# Designing a minibinder against a four helix bundle protein

The target is a four helix bundle protein from Chitinophagaceae bacterium JS81.

Target sequence: MNDFSYKRMIVWQKSMQLTASLYPLINKLPSTENFNLCSQLRRATISVSSNIAEGSARKSGAERARFYTIARSSAIEIDSQLESAVLLRFLKESECELVNGLIMEIFKILSKLIIS

Starting binder: MEVLDLLPEEDAEFIEELLREAAEYWRNGEREEAEAKLNTLVQLVAVMITAEEGGDEEEILEEAKREFYEFLEEN

A model of the two together, with the target as the first chain:
């Protein structure tokens, strides 16, 4: 693995942990959600990591903040979609505990990166 | 790309869309930006496939890296 600076970022590492933890939960959703919740969750999950990496590669603070804002918005989308999955009884709230913690940590770190 | 065949079609299409964006950066001389995006996609695909099917994540990662860099060079 190359030793790019974004790999040393805790937020990037947590976004990879989020992917690893979230995908098994997505697979518990009913197949009727393949083009709804499943699609939205997978797309948002990919977007978090991709935009963190893009922001880390930009030299301009404004460009970094732009990409980190997109990543943070995608993390919020995941939170909202998981709330829906719990409300619809596709998942139990207890099953989302680890992922919810990761989402909150990612949100907080990105919020600090956007300001700096 | 053979590694993307292991993903749901919609996921594979989105990853490929992002790879095309990385290829555009690559052609425009934005090599650091292209590589940051590409290597994150490599890691994502390895994690996604491993979470779905298990297997050797490092082996999957090396396969994805080889295929994605080839894609960049060809596009």
């Amino acid at each position: 693995m190359n030793d790019f600076s974004y790999k040393r970022m805790i937020v990037w590492q947590k976004s990879m942990q989020l992917t690893a933890s979230l995908y098994p939960l997505i697979n518990k959703l009913p197949s009727t959600e393949n083009f709804n919740l499943c699609s939205q969750l997978r797309r948002a999950t990919i977007s978090v990591s991709s935009n963190i990496a893009e922001g880390s590669a930009r030299k301009s603070g404004a460009e970094r903040a732009r990409f980190y804002t997109i990543a943070r918005s995608s993390a919020i989308e995941i939170d909202s979609q998981l709330e829906s999955a719990v409300l619809l009884r596709f998942l139990k709230e207890s099953e989302c505990e680890l992922v919810n913690g990761l989402i909150m940590e990612i949100f907080k770190i990105l919020s600090k990166l956007i300001i700096s | 790309m053979e590694v993307l065949d292991l993903l749901p079609e919609e996921d594979a299409e989105f990853i490929e869309e992002l790879l095309r964006e990385a290829a555009e950066y690559w052609r425009n001389g934005e090599r650091e930006e292209a590589e940051a995006k590409l290597n994150t996609l490599v890691q994502l695909v390895a994690v996604m496939i491993t979470a779905e099917e298990g297997g050797d994540e490092e082996e999957i990662l090396e396969e994805a890296k080889r295929e994605f860099y080839e894609f960049l060079e060809e596009n």

Every structure and outcome here is a computed prediction, not a laboratory measurement.

## Across the binder's helices

Problem: The first trial substitutes Y69->N in the starting binder, our initial working design. Y69, in helix 4, grazes target N2. How should the variant rank in predicted binding?

Solution: Level with the working design, which stays. N69 makes no lasting target contact, so the ring probably contributed little.

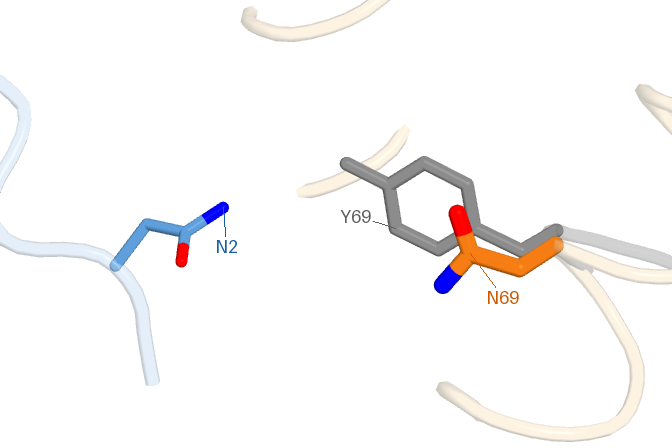
Y69->N near target N2, with the old side chain gray, the new one orange and target residues blue. Dashes in these pictures mark polar contacts in a single prediction; some don't hold up in repeat predictions, and the text doesn't count them.

Problem: E10->K and Y25->D both alter helix 2. E10 hydrogen-bonds to target S39, while Y25 lies against target E54 and hydrogen-bonds to it and R58. Does the pair improve predicted binding, or is it a liability?

Solution: It's a severe liability, and no reliable complex emerges. D25 could repel target E54, and K10 could repel target R42, but their effects cannot be separated.

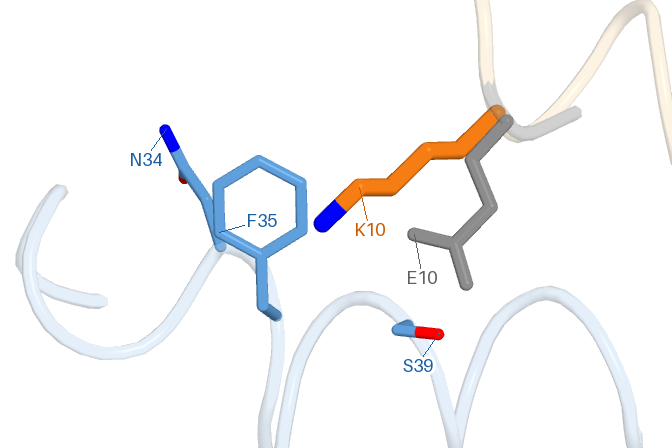
E10->K, overlaid on the earlier pose, with target N34, F35 and S39.

Problem: Q43, in helix 3, rests against target W12 and M16. Is Q43->D a predicted upgrade for binding?

Solution: No, it's a steep downgrade, leaving the binder's placement uncertain. A charge probably sheds its water at too high a cost beside these nonpolar side chains.

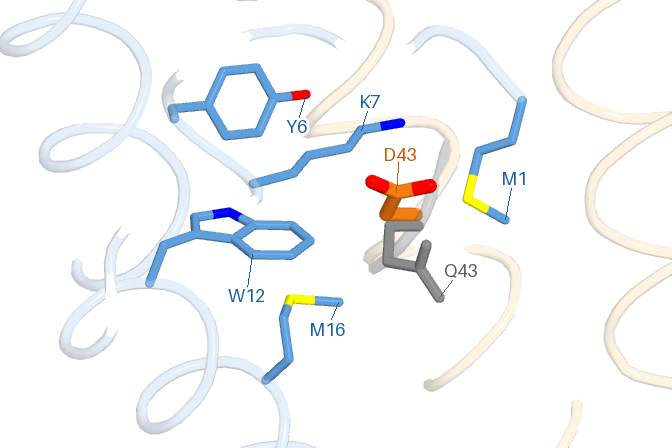
Q43->D with target Y6, W12 and M16.

Problem: L44, in helix 3, nestles among target M16, T19, I46 and S49. Is L44->W expected to enhance or reduce affinity?

Solution: It is expected to reduce it sharply, and no dependable arrangement is found. Tryptophan is probably too bulky for the space leucine fills.

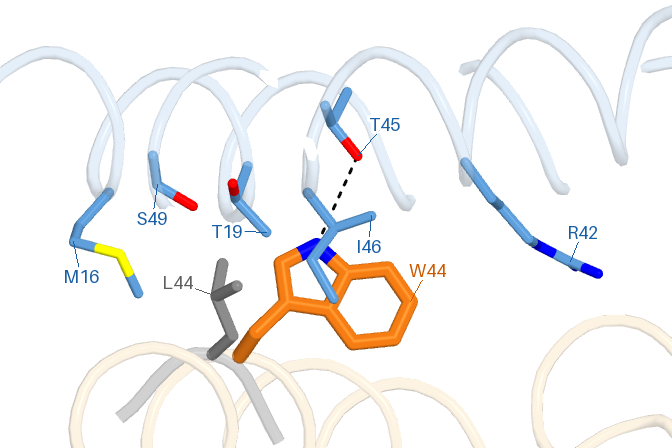
L44->W among target M16, T19, I46 and S49.

Problem: K65, in helix 4, brushes target N2. How would K65->G change modelled engagement with the target?

Solution: It leaves engagement about unchanged, and is not kept. G65 has no persistent contact, while binder T40 gains a hydrogen bond to target Y6 involving backbone. The lysine seems dispensable.

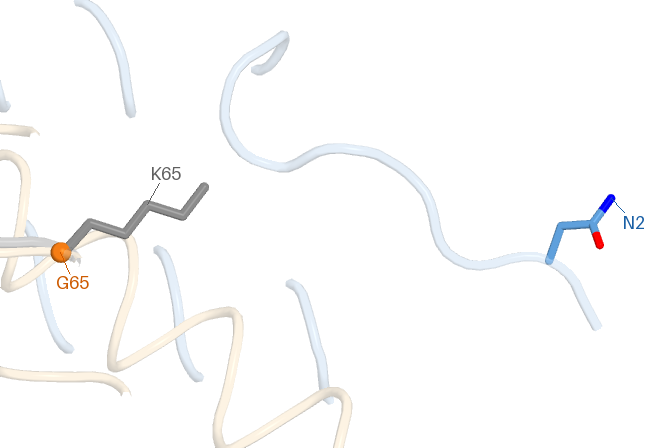
K65->G near target N2.

Problem: E35, in helix 3, leans on target F4. Where does E35->K rank in predicted binding?

Solution: Below the working design. K35 loses the contact with F4. Positive charge may be unwelcome near target K7 and R8, though the contacts do not establish this.

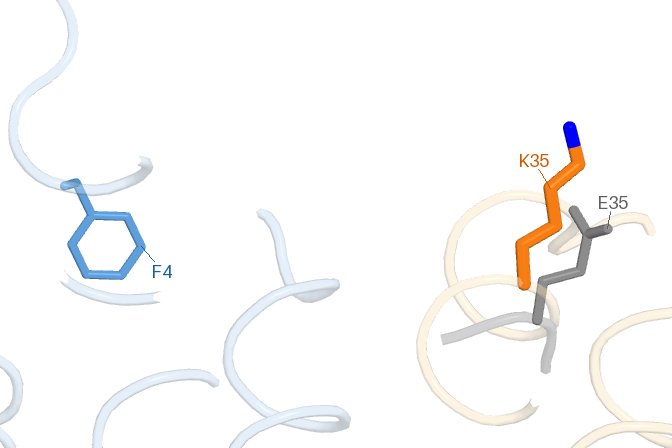
E35->K beside target F4.

## Helix 3 along the target's nonpolar face

Problem: Q43->N shortens the binder side chain that meets target W12 and M16. Does it help predicted binding or hinder it?

Solution: It helps, and joins the working design. N43 touches the same residues, so the contacts alone do not explain the gain. Asparagine and aspartate are similar in size, which suggests that charge was the trouble with D43.

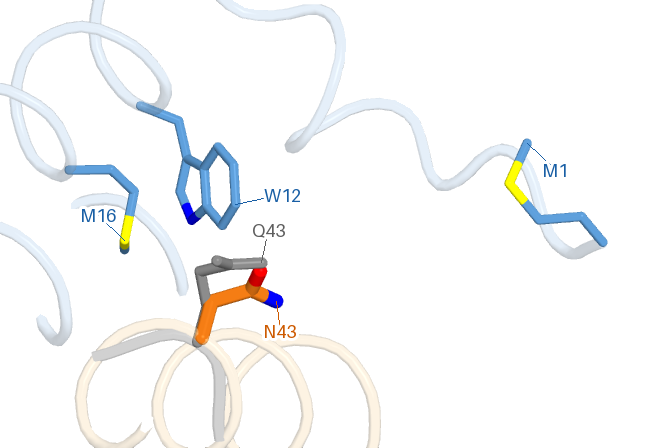
Q43->N with target W12 and M16.

Problem: V47->I and A51->V enlarge neighbors on helix 3. V47 contacts target T19 and A20, and A51 only skims target Y23. Is the pair a predicted upgrade?

Solution: Yes, and both substitutions are carried forward. I47 additionally reaches target M16, and V51 settles against Y23 and P24, although binder N43 loses target M16 and binder M48 loses target I46. Fuller nonpolar coverage probably helps, but neither substitution can be credited alone.

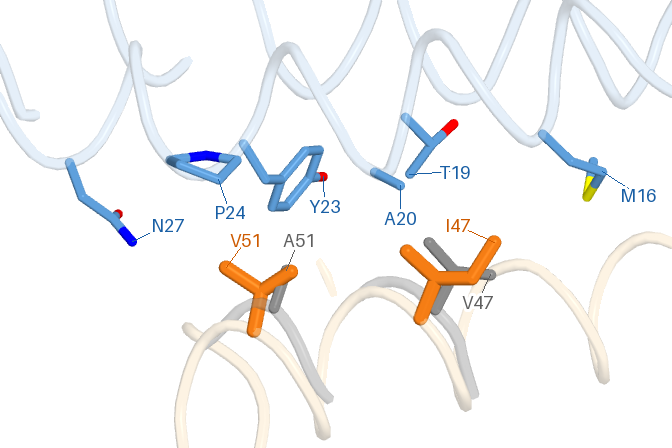
V47->I and A51->V along target M16, T19, A20, Y23 and P24.

## Helix 2 and its surroundings

Problem: F14->Y and L18->G change helix 2, where F14 lies on target R43 and I46, and L18 lightly touches target I46 and S50. Should affinity be expected to rise or fall?

Solution: It is expected to fall steeply, with no trustworthy placement of the binder. Glycine may loosen the helix, or tyrosine's hydroxyl may fit poorly; this trial cannot distinguish them.

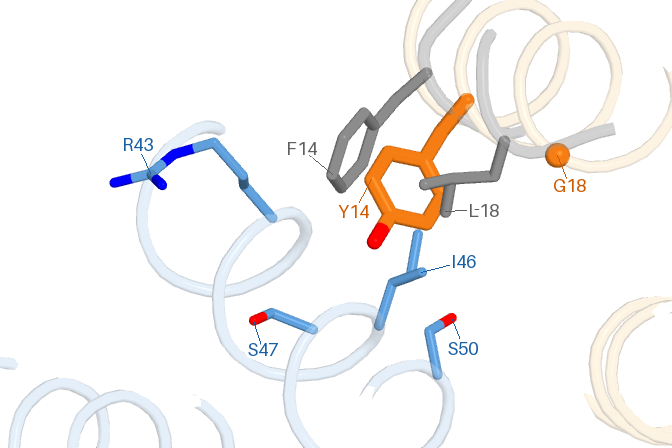
F14->Y and L18->G with target R43, I46 and S50.

Problem: P8, in the loop before helix 2, just reaches target R42. What does P8->D do to modelled engagement?

Solution: It weakens engagement greatly. D8 still grazes R42, binder E30 gains a salt bridge to target R58, and binder N39 meets target N2 and F4. These contacts do not explain the decline; perhaps proline's rigidity holds the loop in shape.

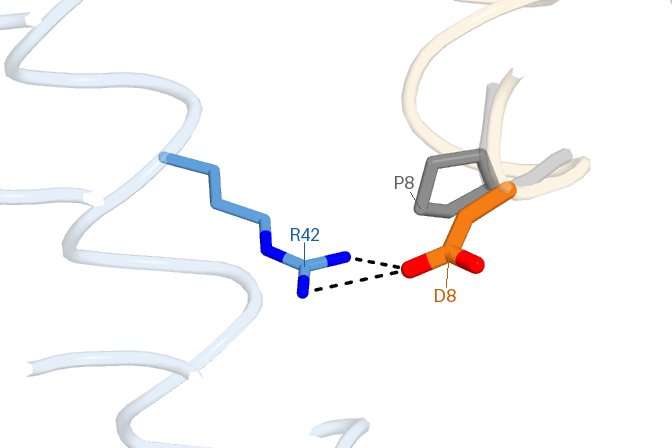
P8->D near target R42.

Problem: E10->S and E52->S shorten two acidic side chains. E10 touches target F35 and hydrogen-bonds to S39, while E52, in helix 3, hydrogen-bonds to target N27. How does the variant rank in predicted binding?

Solution: Level with the working design, which stays. The serines only brush S39 and N27. These hydrogen bonds seem to add little, perhaps because water can replace them.

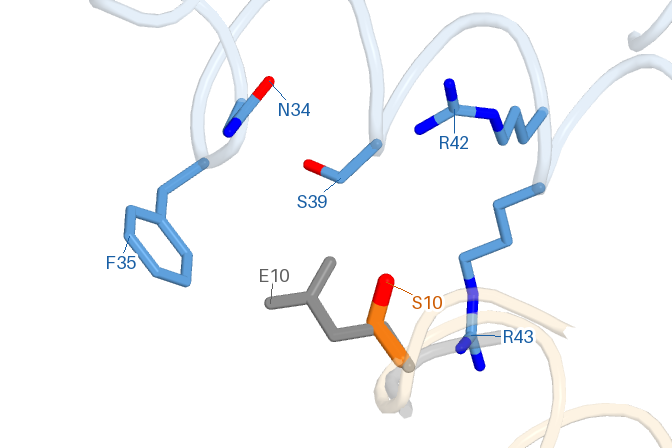
E10->S with target F35, S39 and R42.

Problem: E21->K and K37->R both face target E54. E21, in helix 2, puts a like charge near it, while K37, in helix 3, lies against it in a salt bridge. Is the pair an asset or a liability for predicted binding?

Solution: It's a major liability. K21 finds no stable partner, while R37 keeps the salt bridge and adds a hydrogen bond to target S50. Binder M48 regains target I46. The contacts do not account for the loss, and either substitution could be responsible.

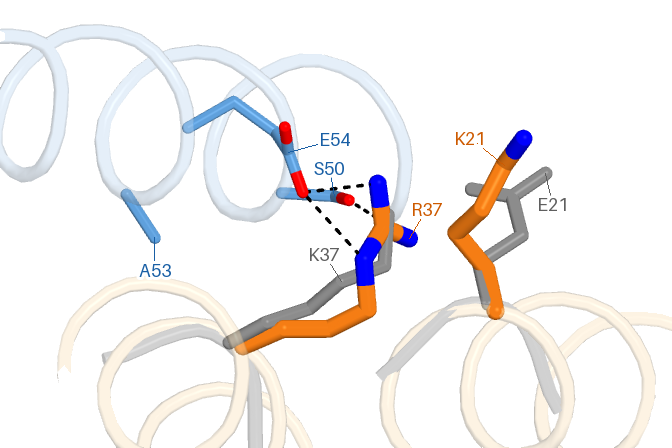
K37->R and E21->K with target S50, A53 and E54.

Problem: L18->N comes with K65->S. L18 skims target I46 and S50, and K65 skims target M1 and N2. Is this an upgrade in predicted binding?

Solution: No, it's a large downgrade, even though N18 and binder K37 now hydrogen-bond to target S50 and binder M48 regains target I46. S65 has no lasting contact. Since K65->G was tolerated earlier, suspicion falls on losing L18, which may support the binder's own core.

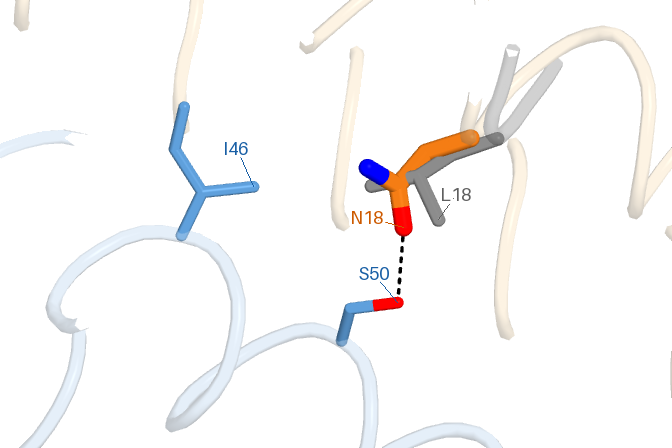
L18->N beside target I46 and S50.

## Around target Y23 and I46

Problem: Binder V51 sits against target Y23 and P24. Is V51->D expected to be affinity-enhancing or affinity-reducing?

Solution: It is expected to be strongly reducing, and no credible complex forms. The target's rings probably favor a nonpolar neighbor and offer a carboxylate little compensation for lost water.

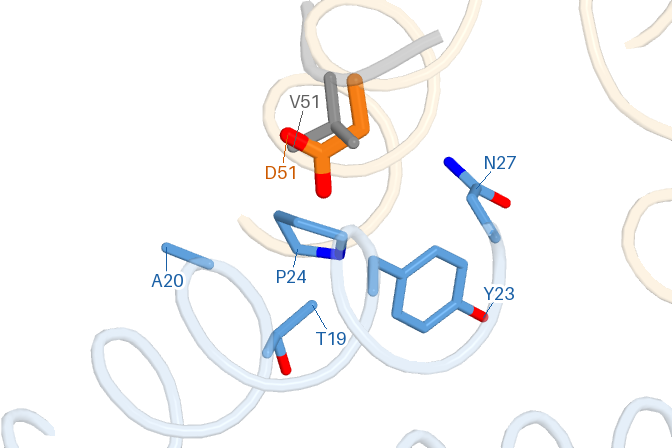
V51->D, overlaid on the earlier pose, with target Y23, P24 and N27.

Problem: M48, in helix 3, contacts target Y23. How would M48->I change modelled engagement?

Solution: It strengthens engagement and enters the working design. I48 touches target T19, Y23 and I46, and binder D11 now rests against Y23 and I46 too. The compact, branched side chain probably fits this space more snugly than flexible methionine.

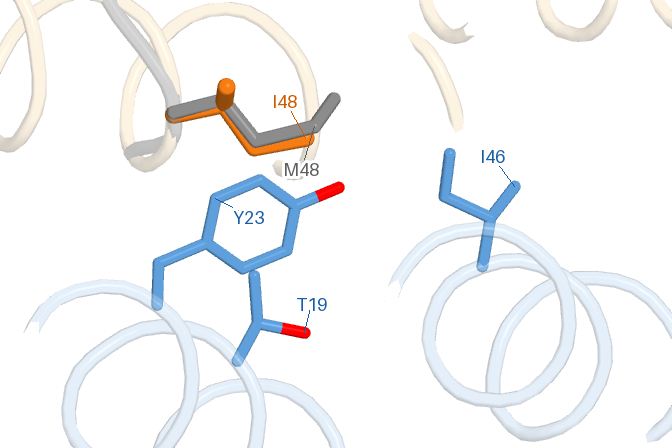
M48->I among target T19, Y23 and I46.

Problem: F14->I replaces the binder ring lying on target R43 and I46. Where should it rank in predicted binding?

Solution: Level with the working design, so F14 stays. I14 keeps the same partners, suggesting that aromaticity is unnecessary. Elsewhere, small gains at target S39 and S50 accompany lost packing at target I46 and E54.

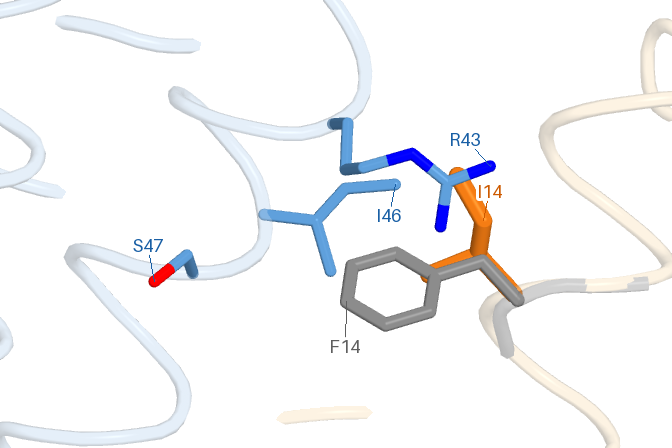
F14->I with target R43, I46 and S47.

Problem: L44->Q and E52->I alter helix 3. L44 contacts target M16, T19, I46 and S49, and E52 hydrogen-bonds to target N27. Does the pair improve predicted binding or harm it?

Solution: It harms it badly. Q44 instead hydrogen-bonds to the backbone of target R8 and I10, suggesting a displaced binder. I52 has no lasting contact, and binder D11 loses target I46. Because E52->S was tolerated in a pair, a polar residue at 44 is the likelier cause.

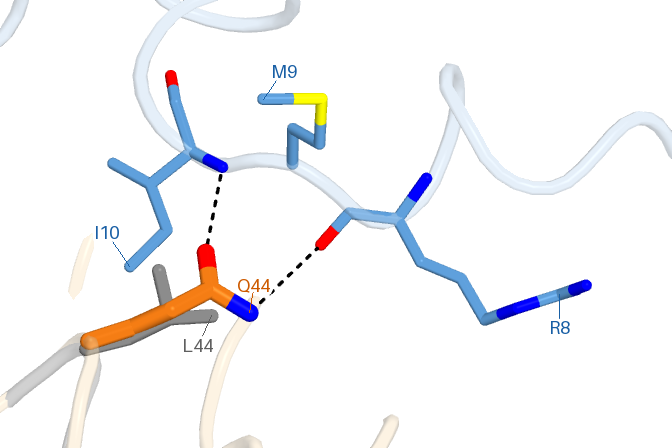
L44->Q with target R8, M9 and I10, the old binder overlaid on the new pose.

Problem: P8->N comes with I48->F. P8 grazes target R42, and I48 fits among target T19, Y23 and I46. Is this a predicted upgrade?

Solution: No, it's a steep downgrade, with the binder's position unresolved. Phenylalanine may crowd the site, but replacing P8 was already costly alone, so the ring cannot be singled out.

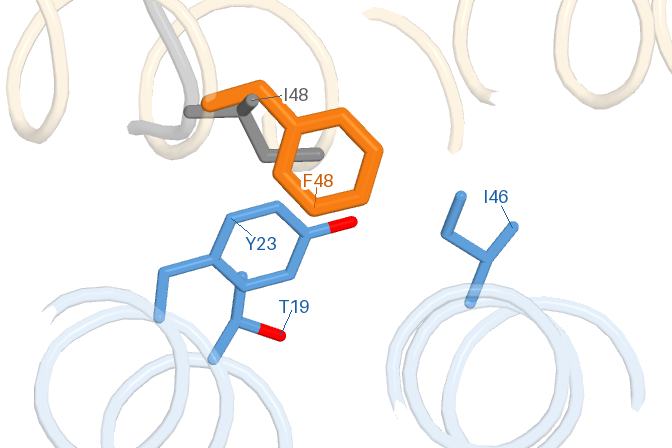
I48->F, overlaid on the earlier pose, with target T19, Y23 and I46.

Problem: E35->R accompanies I48->V. E35 now only brushes target Y6, while I48 meets target T19, Y23 and I46. Is affinity expected to be enhanced or reduced?

Solution: It is expected to be reduced. V48 keeps only Y23, and R35 skims target F4 and Y6. Binder A36, K37 and N39 gain contacts with target A53, S50 and Y6, respectively. Valine may underfill the site, but E35->K also hurt, so either substitution could contribute.

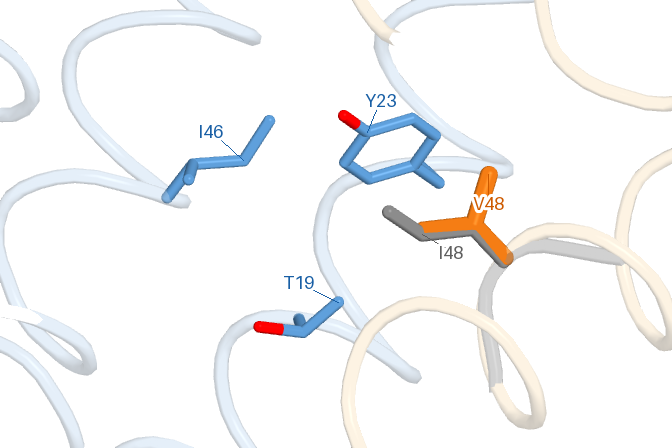
I48->V with target T19, Y23 and I46.

## The complex as a whole

The best design carries Q43->N, V47->I, M48->I and A51->V, all in helix 3. Its interface is modelled with confidence, and its predicted binding is far better than the starting binder's.

Final binder: MEVLDLLPEEDAEFIEELLREAAEYWRNGEREEAEAKLNTLVNLVAIIITVEEGGDEEEILEEAKREFYEFLEEN

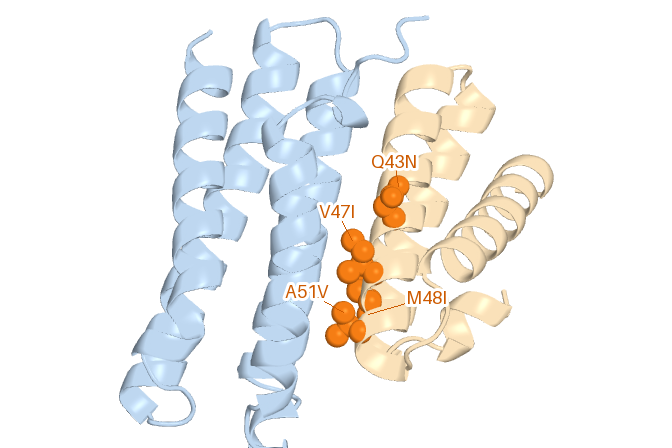
The whole final complex, with the target pale blue, the binder pale orange and side chains that differ from the start as orange spheres.

## What this target wants from a binder

The predictions favor medium-sized nonpolar side chains along helix 3. Binder L44 sits among target M16, T19, I46 and S49; I47 covers M16, T19 and A20; I48 links T19, Y23 and I46; and V51 meets Y23 and P24. Beside target W12, position 43 does best with a short, neutral amide.

On helix 2, phenylalanine or isoleucine serves at 14 against target R43 and I46. Binder D11 and I15 also contact target I46 but were never varied. Keeping P8, L18, E21, Y25 and K37 is the cautious choice, though only P8 was tested alone. Positions 65 and 69 appear tolerant, as do 10 and 52 toward serine.

The predictions disfavor aspartate at 8, 43 or 51, tryptophan at 44 and positive charge at 35. Less certainly, they discourage a polar residue at 44 and either phenylalanine or valine at 48. Added hydrogen bonds repeatedly accompany poorer predicted binding, so a close nonpolar fit looks like the better guide on this surface.